# Reading the interface between a minibinder and endonuclease III

The target was a bacterial endonuclease III, a DNA repair enzyme, and the binder was a 94-residue helical miniprotein.

Target sequence: MASKKKQVSAPRPPSPKVKERAAQVVQRLSRAIPDPHVELHFENPWQLLVAVILSAQSTDRMVNSVMPKLLEKWPDARALAAAPQEEVEVVIKSTGFFRNKAKAIREMSRILVERFDGQVPKTMEEMLELPGVARKTANVVLGVAYKVAAGIPVDTHAMRVSQRLGLTRHTDPVKIEAALCALFPQREWTRMGHRFVLHGRHVCTARAPRCRQCPLNEICPSAMEEPEGTWQARADAEAREMESRAEPFHRAG

Starting binder sequence: QRLSLAERIERLLEAARREFEDMFESGGAREWYESFGFPPRDRDDVRRERERNRDRDRDRNREYDRRMEEEFEALIDWRFRQDLRELLRAEERR

The site was broad. The binder's first helix lay against the target helix running from Trp231 to Glu243, its second against the region around the target's Thr156 and Met159, and its third near the target's Phe97 and Arg99. The long fourth helix stretched from the target's Gln57, past Arg160, to Arg234.

All structures and binding outcomes here are computed predictions, with no experimental measurements behind them. Each design added mutations to the best binder so far, called the template, and was compared with it.

## 1. Arginine 67 to tyrosine

Carrying arginine 67 to tyrosine, the design was predicted to be a far weaker binder than the template. Arg67, in the fourth helix, had hydrogen-bonded to the target's Gln57. The mutant could not be placed reliably on the target, so its contacts were unknown. A rigid ring may have been unable to mimic arginine's flexible reach. The template was kept.

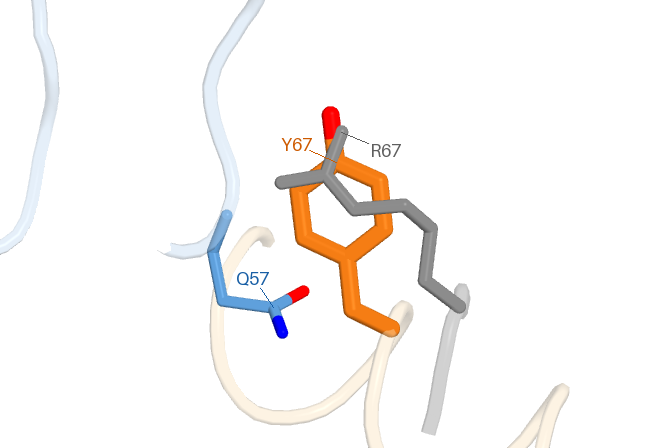
Arginine 67 to tyrosine beside the target's Gln57, with the old side chain gray, the new one orange and target residues blue. In every panel, a dashed line is a polar contact in that particular model; only those that persist from model to model count as bonds in the text.

## 2. Aspartate 77 to tyrosine

The aspartate 77 to tyrosine variant was expected to show far stronger binding than the template. Asp77, in the fourth helix, had touched the target's Trp231 and formed a salt bridge with Arg234. Tyrosine instead lay against the target's Arg234 and Ala235 and hydrogen-bonded to Glu238. The binder's Leu13, Arg81 and Leu84 also gained contacts along that helix. Covering this surface with a broad ring was apparently worth more than the salt bridge. This design became the template.

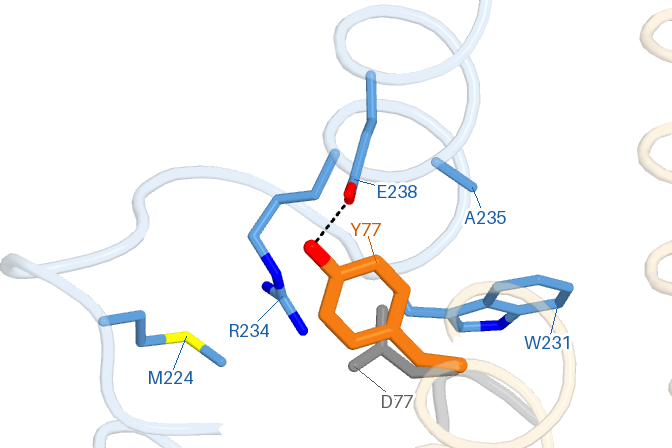
Aspartate 77 to tyrosine, with the target's Trp231, Arg234, Ala235 and Glu238.

## 3. Glutamate 71 to alanine

Carrying glutamate 71 to alanine, the binder bound far worse than the template in the prediction. Glu71, in the fourth helix, had rested against the target's Thr156 and paired with Arg160. Alanine has neither the reach nor the polarity for that role, but no dependable model of the complex emerged, leaving the cause uncertain. The mutation was dropped.

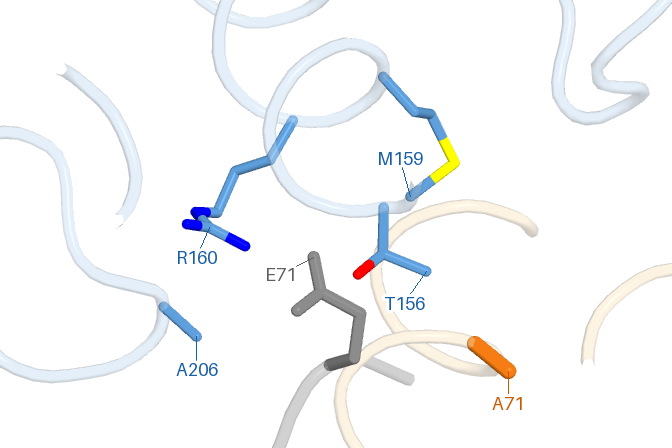
Glutamate 71 to alanine, overlaid on the earlier pose, near the target's Thr156, Met159 and Arg160.

## 4. Phenylalanine 24 to methionine and aspartate 45 to arginine

Put simply, phenylalanine 24 to methionine with aspartate 45 to arginine made the binder stick more tightly, as modelled. Position 24, in the first helix, had no consistent target contact with either residue. In the third helix, Asp45 had grazed the target's Asn100, whereas Arg45 sat near Lys103. Like charges repel, so the contacts did not explain the gain, and neither mutation could be credited alone. Both entered the template.

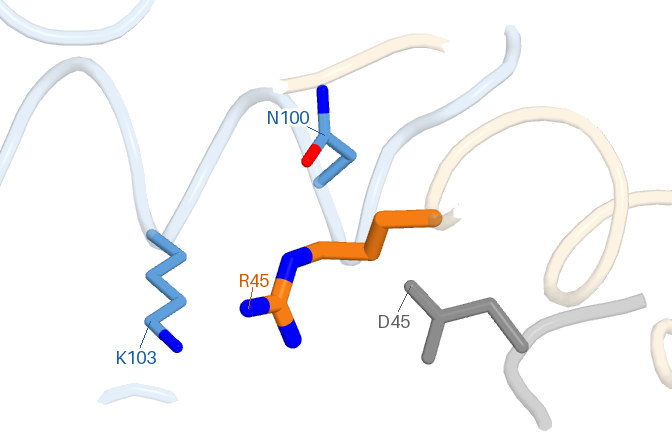
Aspartate 45 to arginine, with the old binder overlaid on the new pose, near the target's Asn100 and Lys103.

## 5. Aspartate 55 to phenylalanine and tyrosine 64 to histidine

With aspartate 55 to phenylalanine and tyrosine 64 to histidine, the binder was predicted to hold the target about as firmly as before. Position 55, in the third helix, made no lasting contact. His64, in the fourth, met the target's Gln57 and Phe97 as tyrosine had, suggesting that a smaller ring sufficed. The binder's Tyr33 lost its hydrogen bond to the target's Gln57, while its Arg41 and Arg52 gained contacts. Neither mutation was retained.

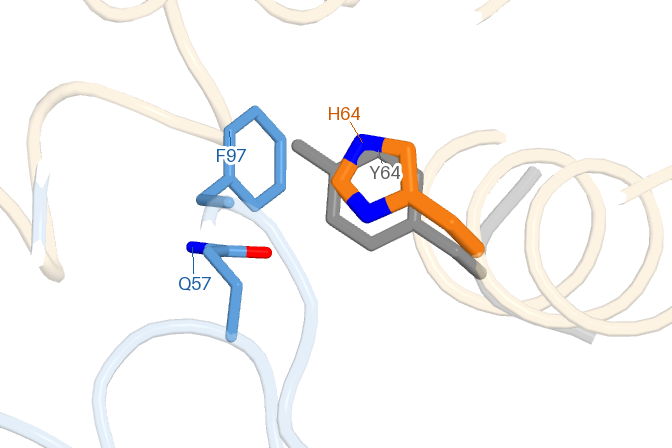
Tyrosine 64 to histidine, with the target's Gln57 and Phe97.

## 6. Isoleucine 9 to valine and phenylalanine 36 to leucine

Carrying isoleucine 9 to valine and phenylalanine 36 to leucine, the design was computed to be a much weaker binder than the template. In the first helix, Val9 still met the target's Ala239 and Met242 but no longer Glu243. In the second, Leu36 kept the target's Thr156, Met159 and Pro173 but lost Val154, Asp155 and Ile176. Both mutations shrank a hydrophobic side chain, and this design alone could not apportion the loss. Both were discarded.

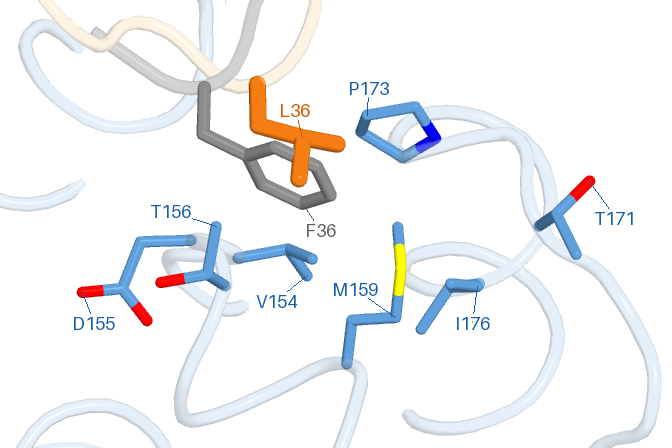
Phenylalanine 36 to leucine among the target's Val154, Asp155, Thr156, Met159, Pro173 and Ile176.

## 7. Glycine 37 to tyrosine

The glycine 37 to tyrosine variant was expected to show stronger binding than the template. Gly37, in the second helix, had only brushed the target's Ala56 and Gln57. Tyrosine lay against the target's Asp155 and Thr156, hydrogen-bonding to both the backbone and side chain of the threonine. It probably filled space that glycine left empty while satisfying polar groups there. This design became the template.

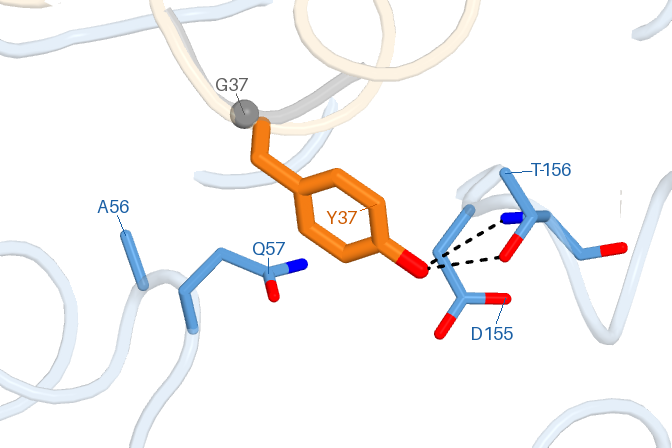
Glycine 37 to tyrosine, with the target's Ala56, Gln57, Asp155 and Thr156.

## 8. Glutamate 86 to alanine

Carrying glutamate 86 to alanine, the binder bound much like the template in the model. Glu86, late in the fourth helix, had formed a salt bridge with the target's Arg169, which alanine could not replace. The binder's Trp78, Gln82 and Asp83 also met that arginine in the template, perhaps making the bridge redundant. Glu86 stayed.

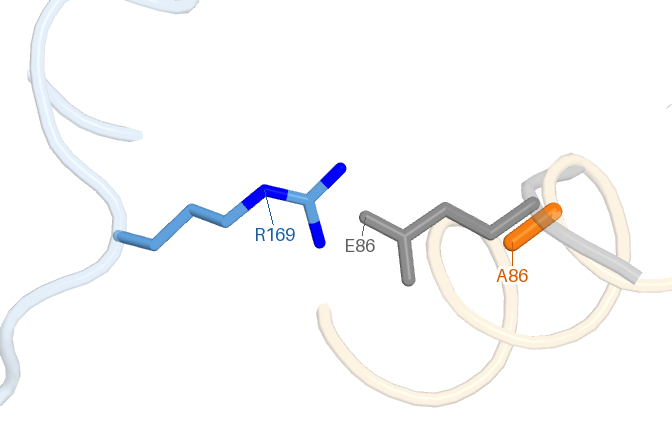
Glutamate 86 to alanine beside the target's Arg169.

## 9. Isoleucine 9 to valine

Put simply, isoleucine 9 to valine left the binder predicted to stick about as tightly as before. Valine again kept the target's Ala239 and Met242 and lost Glu243. This pointed to Leu36 as the likely cause of the loss in design 6, although the template had since acquired Tyr37. Ile9 was kept.

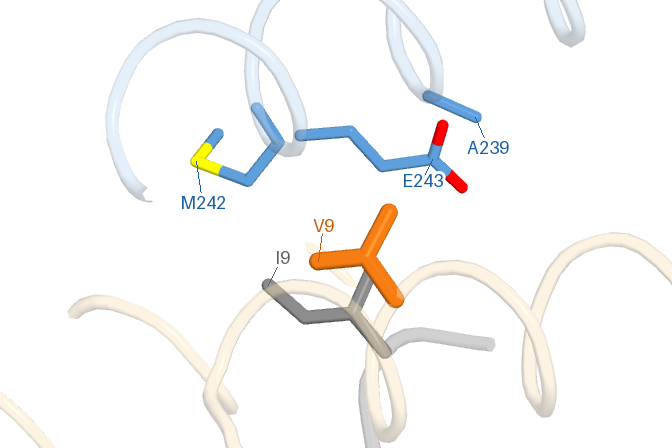
Isoleucine 9 to valine, with the target's Ala239, Met242 and Glu243.

## 10. Leucine 75 to tyrosine and glutamate 91 to serine

With leucine 75 to tyrosine and glutamate 91 to serine, the modelled binder held the target about as firmly as the template. Both positions lay in the fourth helix. Tyr75 rested on the target's Thr171 as leucine had, so its extra bulk found no new steady partner. Position 91 stayed out of the interface. The template was unchanged.

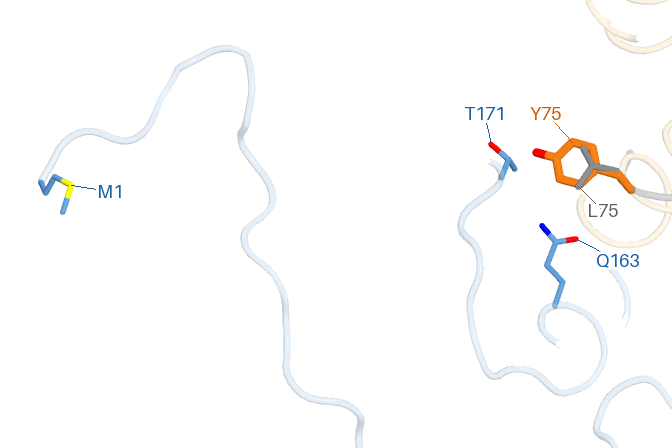
Leucine 75 to tyrosine near the target's Gln163 and Thr171.

## 11. Alanine 6 to serine and tyrosine 77 to tryptophan

Carrying alanine 6 to serine and tyrosine 77 to tryptophan, the design was predicted to be about as strong a binder as the template. Ser6, in the first helix, lost alanine's contact with the target's Glu243, and neighbouring binder contacts rearranged. Trp77 still covered the target's Trp231, Arg234 and Ala235 but gave up the hydrogen bond to Glu238. An aromatic surface therefore seemed more important here than tyrosine's hydroxyl. Neither mutation was adopted.

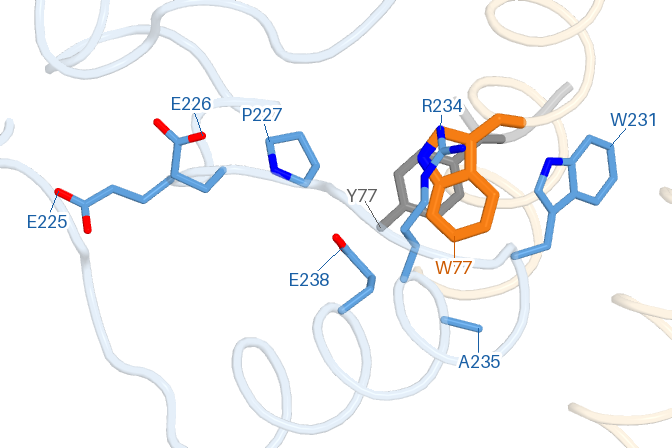
Tyrosine 77 to tryptophan, with the target's Trp231, Arg234, Ala235 and Glu238.

## 12. Leucine 75 to threonine

The leucine 75 to threonine variant was expected to show binding on par with the template. Where leucine had rested on the target's Thr171, threonine only skimmed Met159, Gln163 and Thr171. With both larger and smaller residues tolerated, this position seemed to contribute little. Leu75 remained.

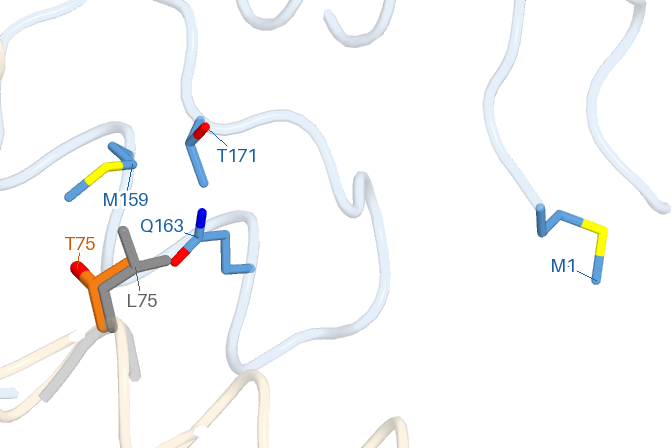
Leucine 75 to threonine near the target's Met159, Gln163 and Thr171.

## 13. Arginine 41 to glutamate

Carrying arginine 41 to glutamate, the binder bound like the template, according to the prediction. Arg41, in the third helix, had made only glancing contact with the target's Glu129 and Pro131, and glutamate had no regular partner. The position was probably too loosely engaged for a charge reversal to matter. The mutation was set aside.

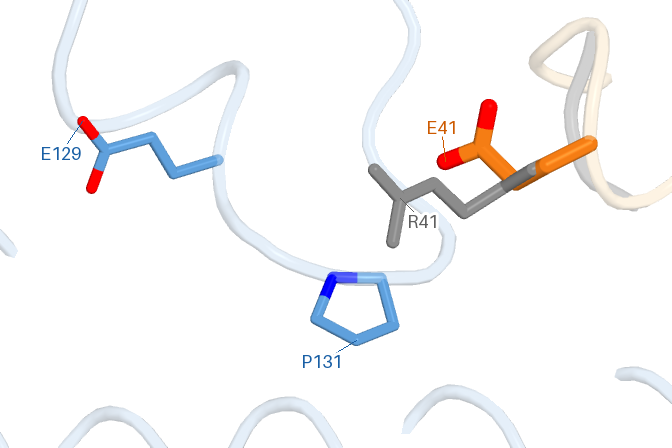
Arginine 41 to glutamate near the target's Glu129 and Pro131.

## 14. Leucine 84 to lysine

Put simply, leucine 84 to lysine left the computed grip on the target about the same. Leu84, in the fourth helix, had lain against the target's Glu238 and Met242. Lysine gave up the methionine and formed a salt bridge with the glutamate, plausibly an even trade of hydrophobic contact for charge pairing. Leu84 was retained.

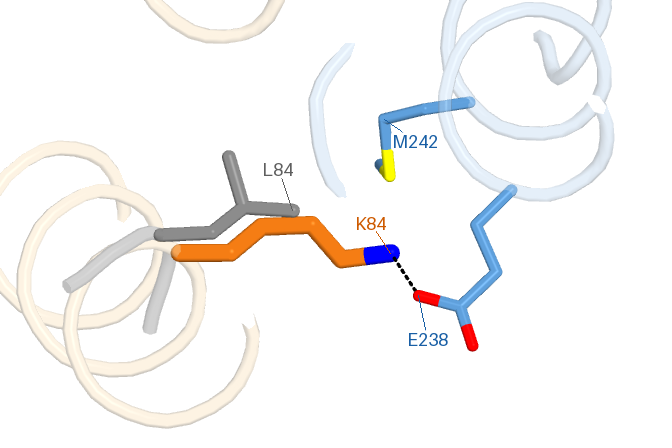
Leucine 84 to lysine, with the target's Glu238 and Met242.

## 15. Serine 4 to arginine and glutamate 71 to serine

With serine 4 to arginine and glutamate 71 to serine, the binder was predicted to hold the target about as firmly as the template. Position 4, in the opening loop, had no stable target contact either way. Ser71 lost glutamate's contact with the target's Met159 and its salt bridge to Arg160, and only grazed Thr156.

The bridge was therefore dispensable in this design, despite the result with alanine in design 3. Serine's polarity or the mutations added since, such as Tyr37 beside the same threonine, might have compensated, but the contacts did not settle it. The template stood.

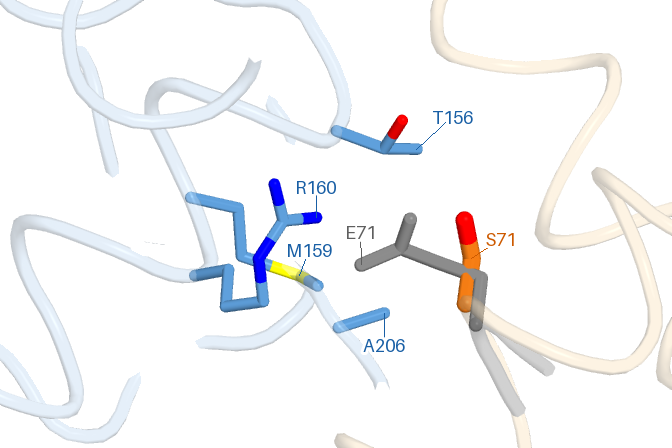
Glutamate 71 to serine near the target's Thr156, Met159 and Arg160.

## 16. Tryptophan 32 to aspartate

Carrying tryptophan 32 to aspartate, the design was computed to be a far weaker binder than the template. Trp32, in the second helix, had covered the target's Met159 and hydrogen-bonded to the backbone of Thr171. The mutant shifted on the target, bringing Asp32 against Ala56, and the binder's Gln82 and Asp83 lost the target's Arg169. A small charged group offers neither tryptophan's hydrophobic face nor its hydrogen-bond donor, so an anchor had probably been removed. Trp32 stayed.

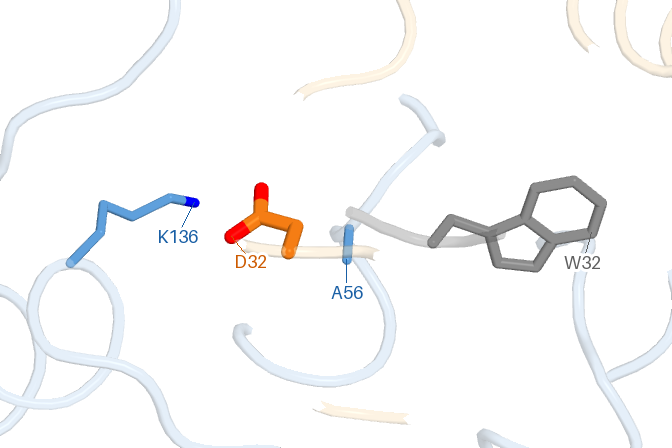
Tryptophan 32 to aspartate, with the old binder overlaid on the new pose, near the target's Ala56 and Lys136.

## 17. Arginine 81 to proline

The arginine 81 to proline variant was expected to show weaker binding than the template. Pro81 still touched the target's Glu238 but lost arginine's salt bridge to it. The binder's Ala16, Phe20 and Ile76 also lost the target's Trp231, although its Ala74 gained that contact. Proline lacks the backbone NH needed for helical hydrogen bonding, so distortion of the fourth helix may have added to the cost. The mutation was dropped.

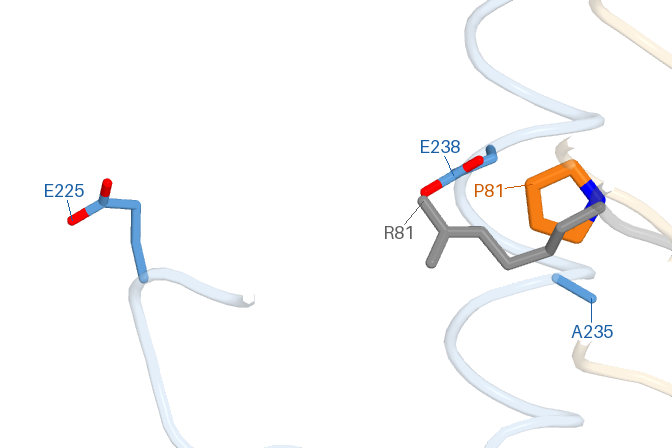
Arginine 81 to proline near the target's Ala235 and Glu238.

## What this target wants from a binder

The best binder overall was design 7, predicted to bind far more strongly than the starting sequence, with a confidently modelled interface. It carried phenylalanine 24 to methionine, glycine 37 to tyrosine, aspartate 45 to arginine and aspartate 77 to tyrosine.

Final binder sequence: QRLSLAERIERLLEAARREFEDMMESGGAREWYESFYFPPRDRDRVRRERERNRDRDRDRNREYDRRMEEEFEALIYWRFRQDLRELLRAEERR

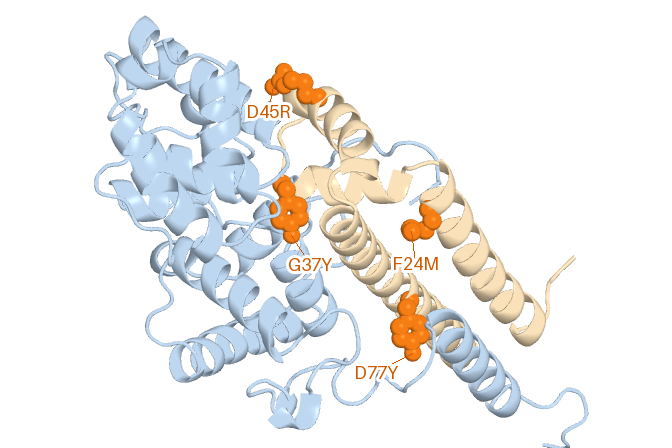
The final complex, with the target pale blue, the binder pale orange and side chains that differ from the start as orange spheres.

The predictions favored aromatic side chains on two patches. Around the target's Thr156 and Met159, these were the binder's Trp32, Tyr37 and, by inference, Phe36. Against the target's Trp231, Arg234 and Ala235, they favored a large ring at binder position 77, either tyrosine or apparently tryptophan.

Among polar residues, they favored keeping the binder's Arg67 by the target's Gln57 and its Arg81 by Glu238, though each was tested against only one replacement. Binder position 71 took glutamate or, in a later template, serine. Met24 and Arg45 were supported only as a pair, while binder positions 9, 41, 75, 84 and 86 tolerated the substitutions tried.

The predictions argued against shrinking the second helix's aromatics, and against tyrosine at 67, alanine at 71 or proline at 81. Overall, they favored well-placed rings more consistently than individual salt bridges.